Interviewer: The target is a protein-tyrosine-phosphatase from Pseudomonadota: MPTILILCTGNICRSPMAEALLRAKVPGLRILSAGLNAAVGMPADPHVIRLMRERGFDVGAHRGRQLQGWMIQAADLILVMERQQRLAVEALFPICRGKVLLWGEFDGRDVPDPYLQDEMAFRQVLGMISDGLTRWAERLPRLLGPLSCERSL

The starting design is a 94-residue minibinder: MRRSEEEEDEALLARIRRNRRAERRQAERELERLESNPPEPRSAEEYLELLEKLEGLEAAFARTGSRRGKRRVARLIARYAREYEEELERERRR

Backbone model:
Amino acid sequence: MPTILILCTGNICRSPMAEALLRAKVPGLRILSAGLNAAVGMPADPHVIRLMRERGFDVGAHRGRQLQGWMIQAADLILVMERQQRLAVEALFPICRGKVLLWGEFDGRDVPDPYLQDEMAFRQVLGMISDGLTRWAERLPRLLGPLSCERSL
Amino acid sequence: MRRSEEEEDEALLARIRRNRRAERRQAERELERLESNPPEPRSAEEYLELLEKLEGLEAAFARTGSRRGKRRVARLIARYAREYEEELERERRR
Repeated sequence: MPTILILCTGNICRSPMAEALLRAKVPGLRILSAGLNAAVGMPADPHVIRLMRERGFDVGAHRGRQLQGWMIQAADLILVMERQQRLAVEALFPICRGKVLLWGEFDGRDVPDPYLQDEMAFRQVLGMISDGLTRWAERLPRLLGPLSCERSL
Repeated sequence: MRRSEEEEDEALLARIRRNRRAERRQAERELERLESNPPEPRSAEEYLELLEKLEGLEAAFARTGSRRGKRRVARLIARYAREYEEELERERRR
């Protein structure tokens, strides 16, 4: 079962939304999420909980967690929200350079941090995450199938 | 001239595949260190952290096609999972 690691800064605003949406859209994946500078132990932002509930998702059990090296090792792909986060994770864990991609890779843009902003900012970010999900759902079967089908594995 | 989606996917796959040899070597070095100087966790929490690290290591060997590495990690996981259960029992008796 392929493992996808989704990163943002705090693991309470962006990556919890992306994690829940990807898990539902593409079954047969193991999804992990973490933060580069996480709000460890904190629930998802109240805007996130509310907006995700409006879409039929319950993320109330989510707790922020700090990125750890074993998650990097476990992941087949690592999806980050911003180009600067890609640079940071690759500097911390050089082994991951071949497998770090942007959530917005195919739209050519970063997903901005809505932390401490109003509900409209969170709705806009959720829209961007939903767009990226559509792109990734189209591509992941084509990418992960060949990666899973190495000779005699 | 813009690449097709197929060409973009092949470029991504090539990039990911090139990384696998380096991942395998790193996993092998880490496993050798663990076998040569086995950790001695002091609490159920420390055991759980070690088991998480071993999970990551097992996944790296599976992804890079190392059956031998995977079996060696599985033996460490079996050992430390047993010790974790013993530590949980000891903490419950306190």

How does it sit?

Designer: It presents two helices. On the first, L12, L13 and I16 cover a hydrophobic patch of target L77, L101, F106, L143, P146 and L147, while binder E5, E8 and D9 pair with the target's R139 and R142. The second helix lies along target W70 to D76. All structures and binding changes here are computed, not measured.

Interviewer: The first replacement is E to K at position 55, where the binder's glutamate forms a salt bridge with target R30. Is this mutant expected to bind worse than the starting design?

Designer: Yes, it is predicted to be far worse. No reliable bound arrangement emerges. Reversing the charge probably turns attraction to that arginine into repulsion.

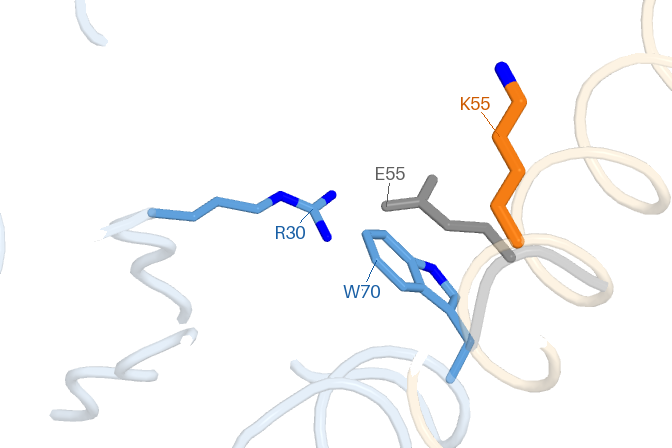
E to K at position 55, overlaid on the earlier pose near target R30 and W70, with the old side chain gray, the new one orange and target residues blue. Each close-up shows one of several predicted models, with close polar atoms joined by dashes; the discussion ignores those that don't recur across predictions.

Interviewer: Take G to E at position 56. The glycine only grazes target W70, Q73 and A74. Better, worse or equivalent?

Designer: A much worse binder in the prediction, with no dependable placement on the target. Glycine has no side chain, so its light contact may conceal a space too tight for glutamate.

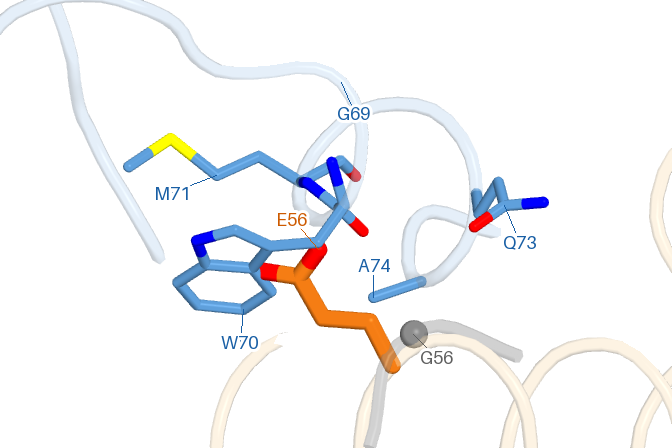
G to E at position 56, overlaid on the earlier pose near target G69, W70, M71, Q73 and A74.

Interviewer: What would you expect from E to D at position 30, where the glutamate hydrogen-bonds to target Q73?

Designer: It is predicted to strengthen binding, and this mutant becomes the current lead. Aspartate keeps the bond. Elsewhere, binder R17 and N19 now rest against target E150 and K99 respectively, and a backbone hydrogen bond links binder E5 to target R139. The shorter side chain may hold the same partner with less flexibility to give up.

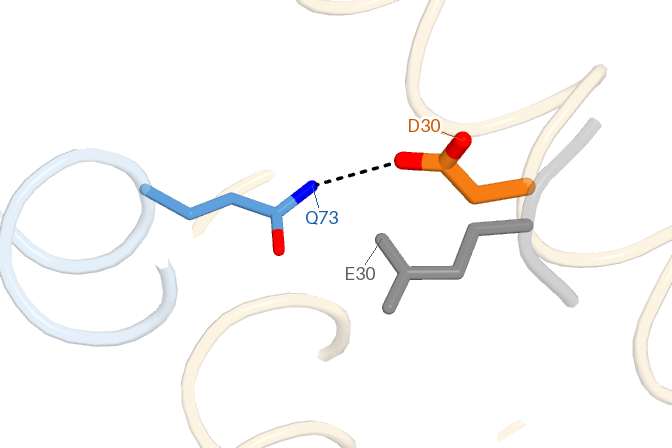
E to D at position 30, beside target Q73.

Interviewer: Now R to K at position 15. The arginine lies against target G98 and hydrogen-bonds to the backbone of V100, near the like-charged R86. Is the mutant a stronger or weaker candidate?

Designer: Weaker, the prediction suggests. Lysine keeps the G98 contact and is no longer close to target R86, but loses the backbone bond. Arginine's reach and its broad hydrogen-bonding tip seem to matter more than charge alone.

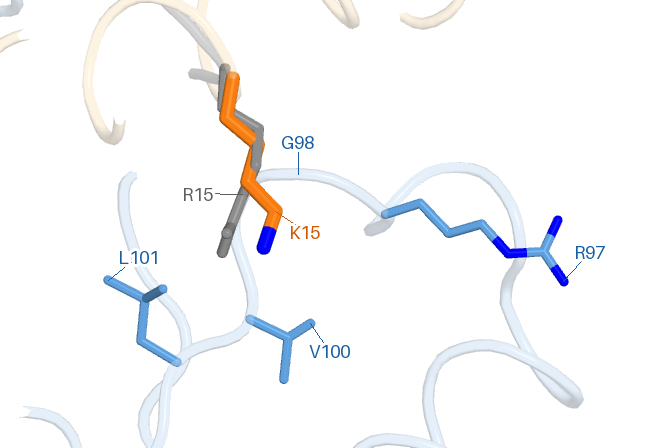
R to K at position 15, with target R97, G98, V100 and L101.

Interviewer: In which direction does L to I at position 12 push predicted binding? The leucine nestles among target L101, F106 and L143.

Designer: Upward, as modelled, so it joins D30 in the current lead. Isoleucine touches the same residues, and binder E23 picks up contact with target I95. Branching nearer the backbone may fit this hydrophobic patch better, though the contacts don't establish why.

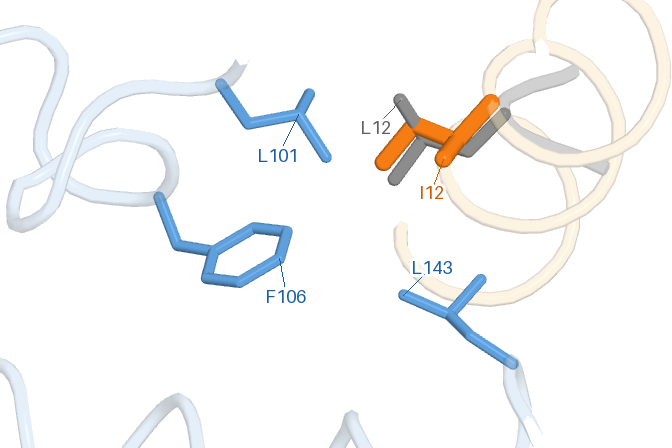
L to I at position 12, with target L101, F106 and L143.

Interviewer: Consider N to T at position 19. The asparagine hydrogen-bonds to the backbone of target I95 and R97 and leans on G98 and K99. Would you expect poorer binding than the current lead's?

Designer: Yes, weaker binding is predicted. Threonine touches target C96, G98 and K99, but bonds to the G98 backbone in place of the former partners. The salt bridge from binder E55 to target R30 also goes. A short hydroxyl-bearing side chain probably cannot span this loop as the amide does.

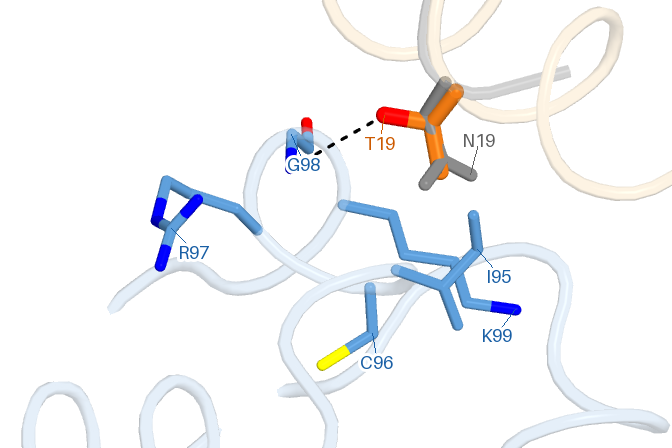
N to T at position 19, with target I95, C96, R97, G98 and K99.

Interviewer: With I to Y at position 16, the outgoing isoleucine contacts target L147. Is the mutant expected to bind worse than the current lead?

Designer: Yes, far worse by prediction, and it finds no trustworthy binding position. Tyrosine's large ring and polar hydroxyl likely cannot fit where a compact aliphatic side chain sits.

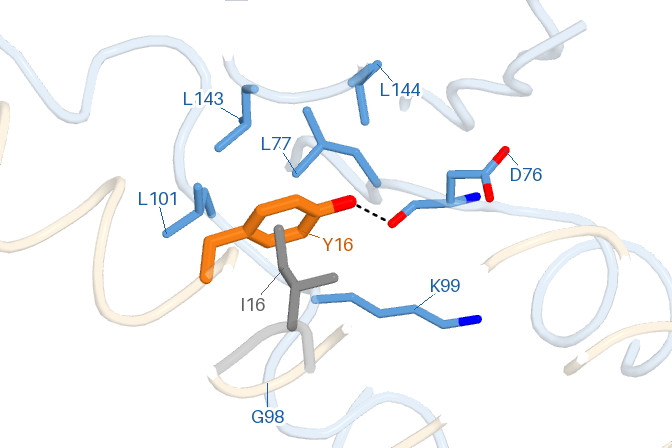
I to Y at position 16, with target D76, L77, G98, K99, L101, L143 and L144.

Interviewer: Evaluate S to P at position 66, in a binder loop where the serine just brushes target S152.

Designer: A better binder, as computed, and the current lead now carries P66 with I12 and D30. Proline only skims target S152 and L153, so contacts explain little. Its ring restricts the backbone and may steady the loop in a useful shape.

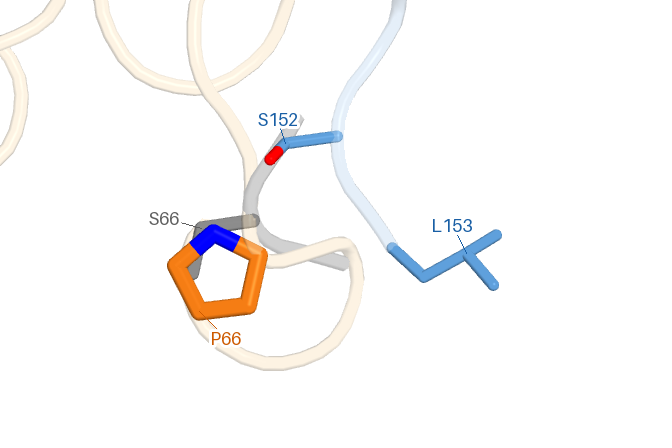
S to P at position 66, beside target S152 and L153.

Interviewer: What might R to L at position 24 do to binding? The arginine hydrogen-bonds to target S152.

Designer: Probably weaken it, going by the prediction. Leucine makes no lasting target contact, and binder I16 and A60 lose touch with target L77 and Q73 respectively, although binder R63 gains a salt bridge to target D76. Reaching that serine seems to take a long, polar side chain.

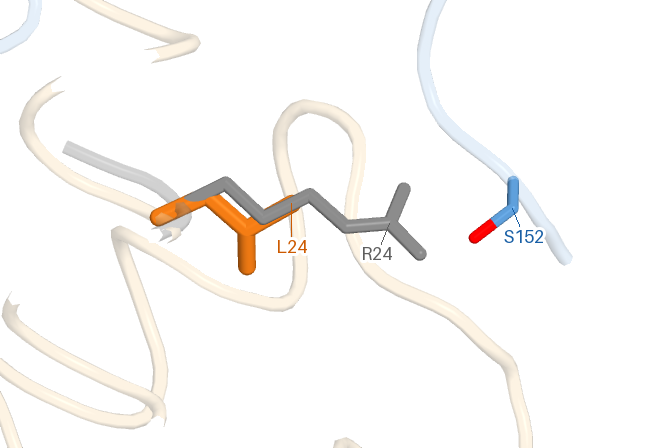
R to L at position 24, near target S152.

Interviewer: N to T at position 19 comes up again, now alongside P66. The asparagine still bonds to the backbone of target I95 and R97 and touches G98 and K99. Stronger or weaker?

Designer: Weaker, it appears from the model. Threonine again switches its bond to target G98 and adds contact with C96. The distant changes differ, with binder E52 leaving target W70 this time, so the recurring loss of the original backbone bonds is the likelier cause.

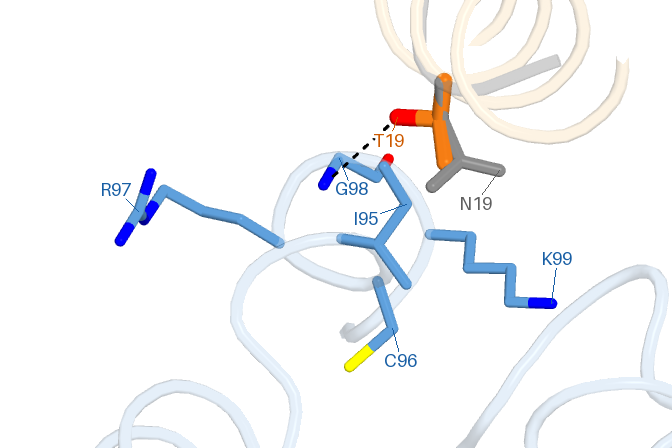
N to T at position 19, with target I95, C96, R97, G98 and K99.

Interviewer: Which way does A to K at position 60 move predicted binding? The alanine sits against target Q73.

Designer: Sharply downward, in the prediction. Lysine hardly meets Q73, and binder L13, I16 and E52 lose contact with target L143, L77 and W70 respectively. A long, charged side chain in alanine's small space may unsettle both helices.

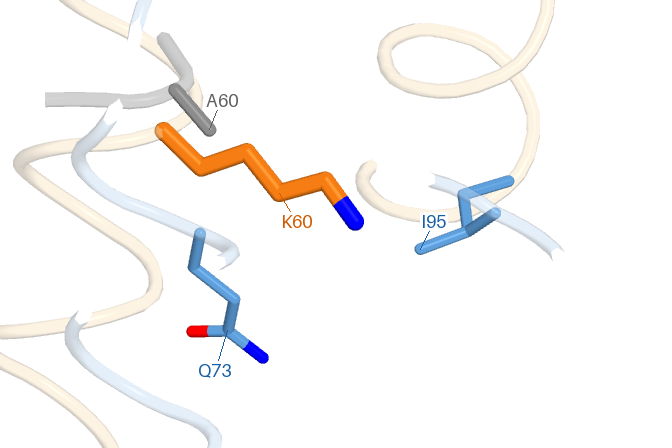
A to K at position 60, with target Q73 and I95.

Interviewer: And L to I at position 57, where the leucine also rests on target Q73? Would you expect poorer binding?

Designer: Yes, much weaker binding is expected. Isoleucine scarcely reaches Q73, and binder A60 loses that contact too. The swap favored at binder position 12 doesn't transfer. Here leucine's particular shape may support the second helix's fit.

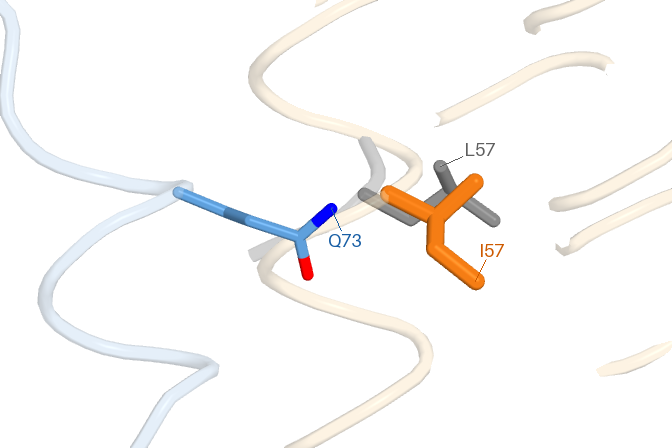
L to I at position 57, beside target Q73.

Interviewer: Next is G to S at position 56, the glycine lightly touching target W70, Q73 and A74. Is this expected to bind worse than the current lead?

Designer: Yes, the prediction is far worse. Serine only grazes Q73, while binder E52 comes away from target W70 and binder A59 from target A74. Even a small, uncharged side chain seems to prevent the helix's close approach.

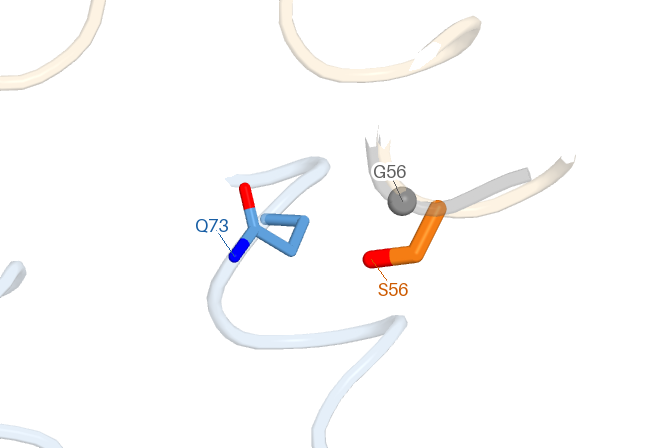
G to S at position 56, beside target Q73, with the old binder overlaid on the new pose.

Interviewer: How do you rate G to F at position 56, replacing that same glycine beside target W70, Q73 and A74?

Designer: A far worse binder, as modelled. Phenylalanine does pack against W70, but binder L13, I16 and A59 lose target L143, L77 and A74 respectively. Acidic, small polar and aromatic replacements all fare badly, which points to a lack of room.

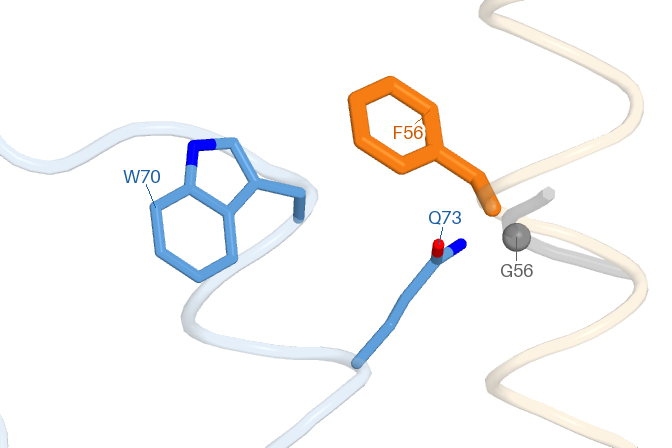
G to F at position 56, beside target W70 and Q73, with the old binder overlaid on the new pose.

Interviewer: What do you expect of L to N at position 57, given the leucine's packing against target Q73?

Designer: A large drop in predicted binding. Asparagine hydrogen-bonds to Q73, but binder A59 and A60 no longer rest on target A74 and Q73. The new bond apparently cannot make up for the fit that leucine provides.

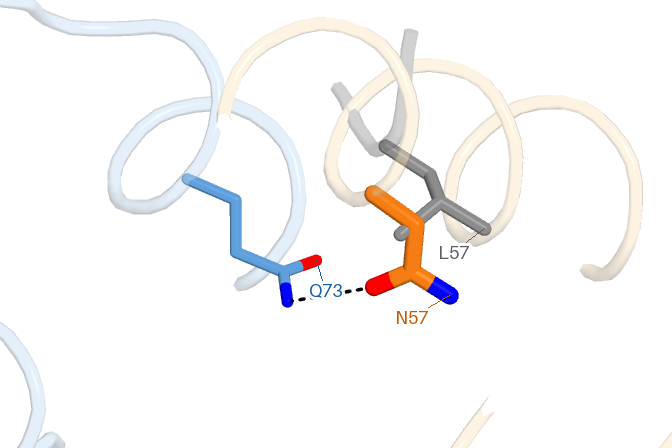
L to N at position 57, beside target Q73.

Interviewer: Would E to L at position 23 make a stronger or weaker candidate? The glutamate lies against target K99 and forms a salt bridge with it.

Designer: Much weaker, by the computation. Leucine settles on target I95 instead, the salt bridge is gone, and binder N19 loses contact with target G98. Hydrophobic contact is probably a poor trade for balancing that lysine's charge.

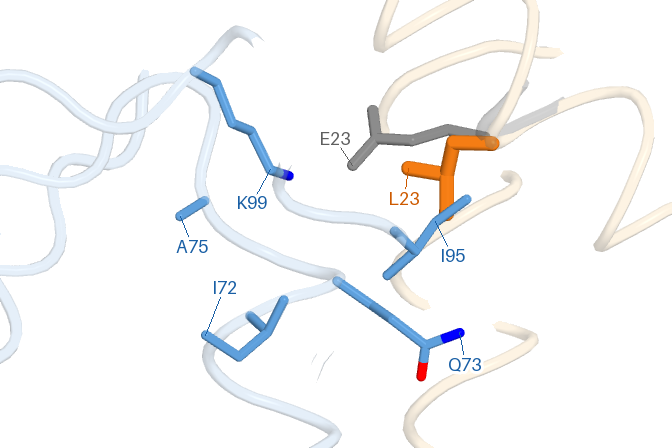
E to L at position 23, with target I72, Q73, A75, I95 and K99.

Interviewer: Where does L to Q at position 57 take predicted binding? Again the outgoing leucine contacts target Q73.

Designer: Downward in the model, though less steeply than isoleucine or asparagine. Glutamine makes only glancing contact. All three replacements separate binder A60 from target Q73 and binder I16 from target L77, suggesting that leucine helps seat both helices. The contacts don't explain glutamine's milder effect.

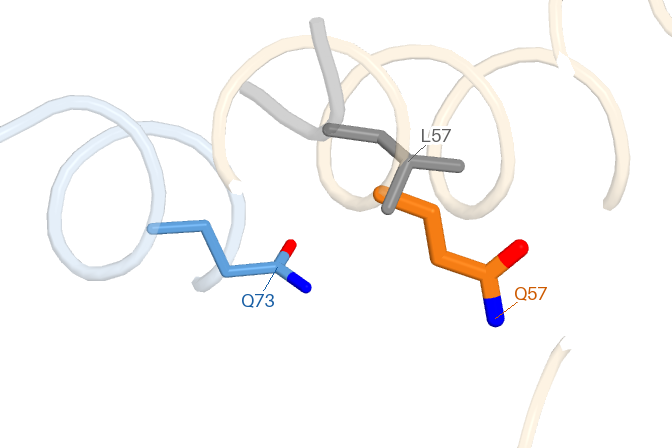
L to Q at position 57, beside target Q73.

Interviewer: Consider R to H at position 63. The arginine hydrogen-bonds to the backbone of target Q73, A74 and A75 and lies against D76, near the like-charged K99. Would you expect poorer binding?

Designer: Yes, far weaker binding is predicted. Histidine keeps the Q73 bond and the D76 contact but loses the bonds to A74 and A75, even as binder R20 gains a salt bridge to target E150. The shorter ring likely cannot reach the run of backbone carbonyls that arginine engages.

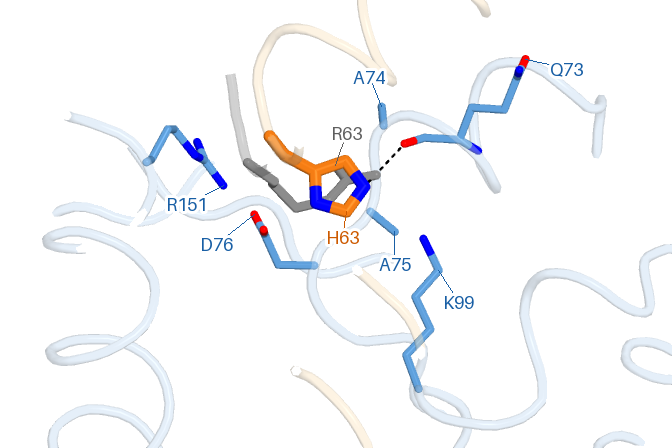
R to H at position 63, with target Q73, A74, A75, D76, K99 and R151.

Interviewer: Which design comes out best overall?

Designer: The one combining E to D at position 30, L to I at position 12 and S to P at position 66. It is predicted to bind far better than the starting design, with a confidently modelled interface.

Its sequence is: MRRSEEEEDEAILARIRRNRRAERRQAERDLERLESNPPEPRSAEEYLELLEKLEGLEAAFARTGPRRGKRRVARLIARYAREYEEELERERRR

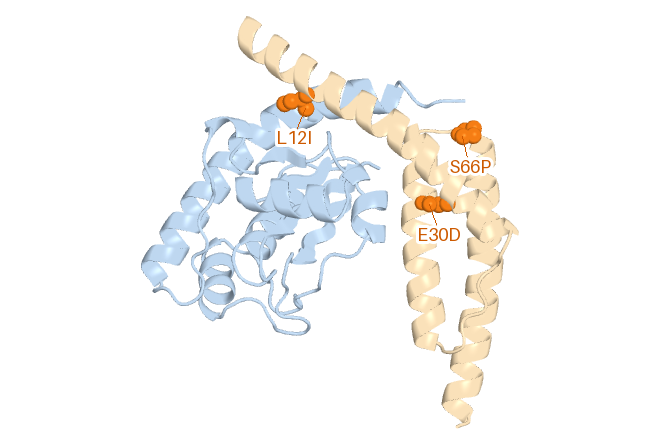
The whole final complex, with the target pale blue, the binder pale orange and side chains that differ from the start as orange spheres.

Interviewer: So what does this target want from a binder?

Designer: On the first helix, the predictions favor aliphatic side chains at the hydrophobic patch: I12, L13 and I16, with no bulky ring at 16. Binder E5, E8 and D9 complement target R139 and R142, though they go untested. Binder R15 and N19 supply hydrogen bonds to the target's backbone, E23 pairs with target K99, R24 reaches target S152, and the short D30 holds target Q73.

On the second helix, they favor the acidic E55 facing target R30, close packing from G56, L57 and A60, and R63 for its backbone bonds, with proline at binder loop position 66. They disfavor reversing or removing paired charges, crowding positions 56 and 60, reshaping L57, and swapping in side chains that cannot keep the existing hydrogen bonds.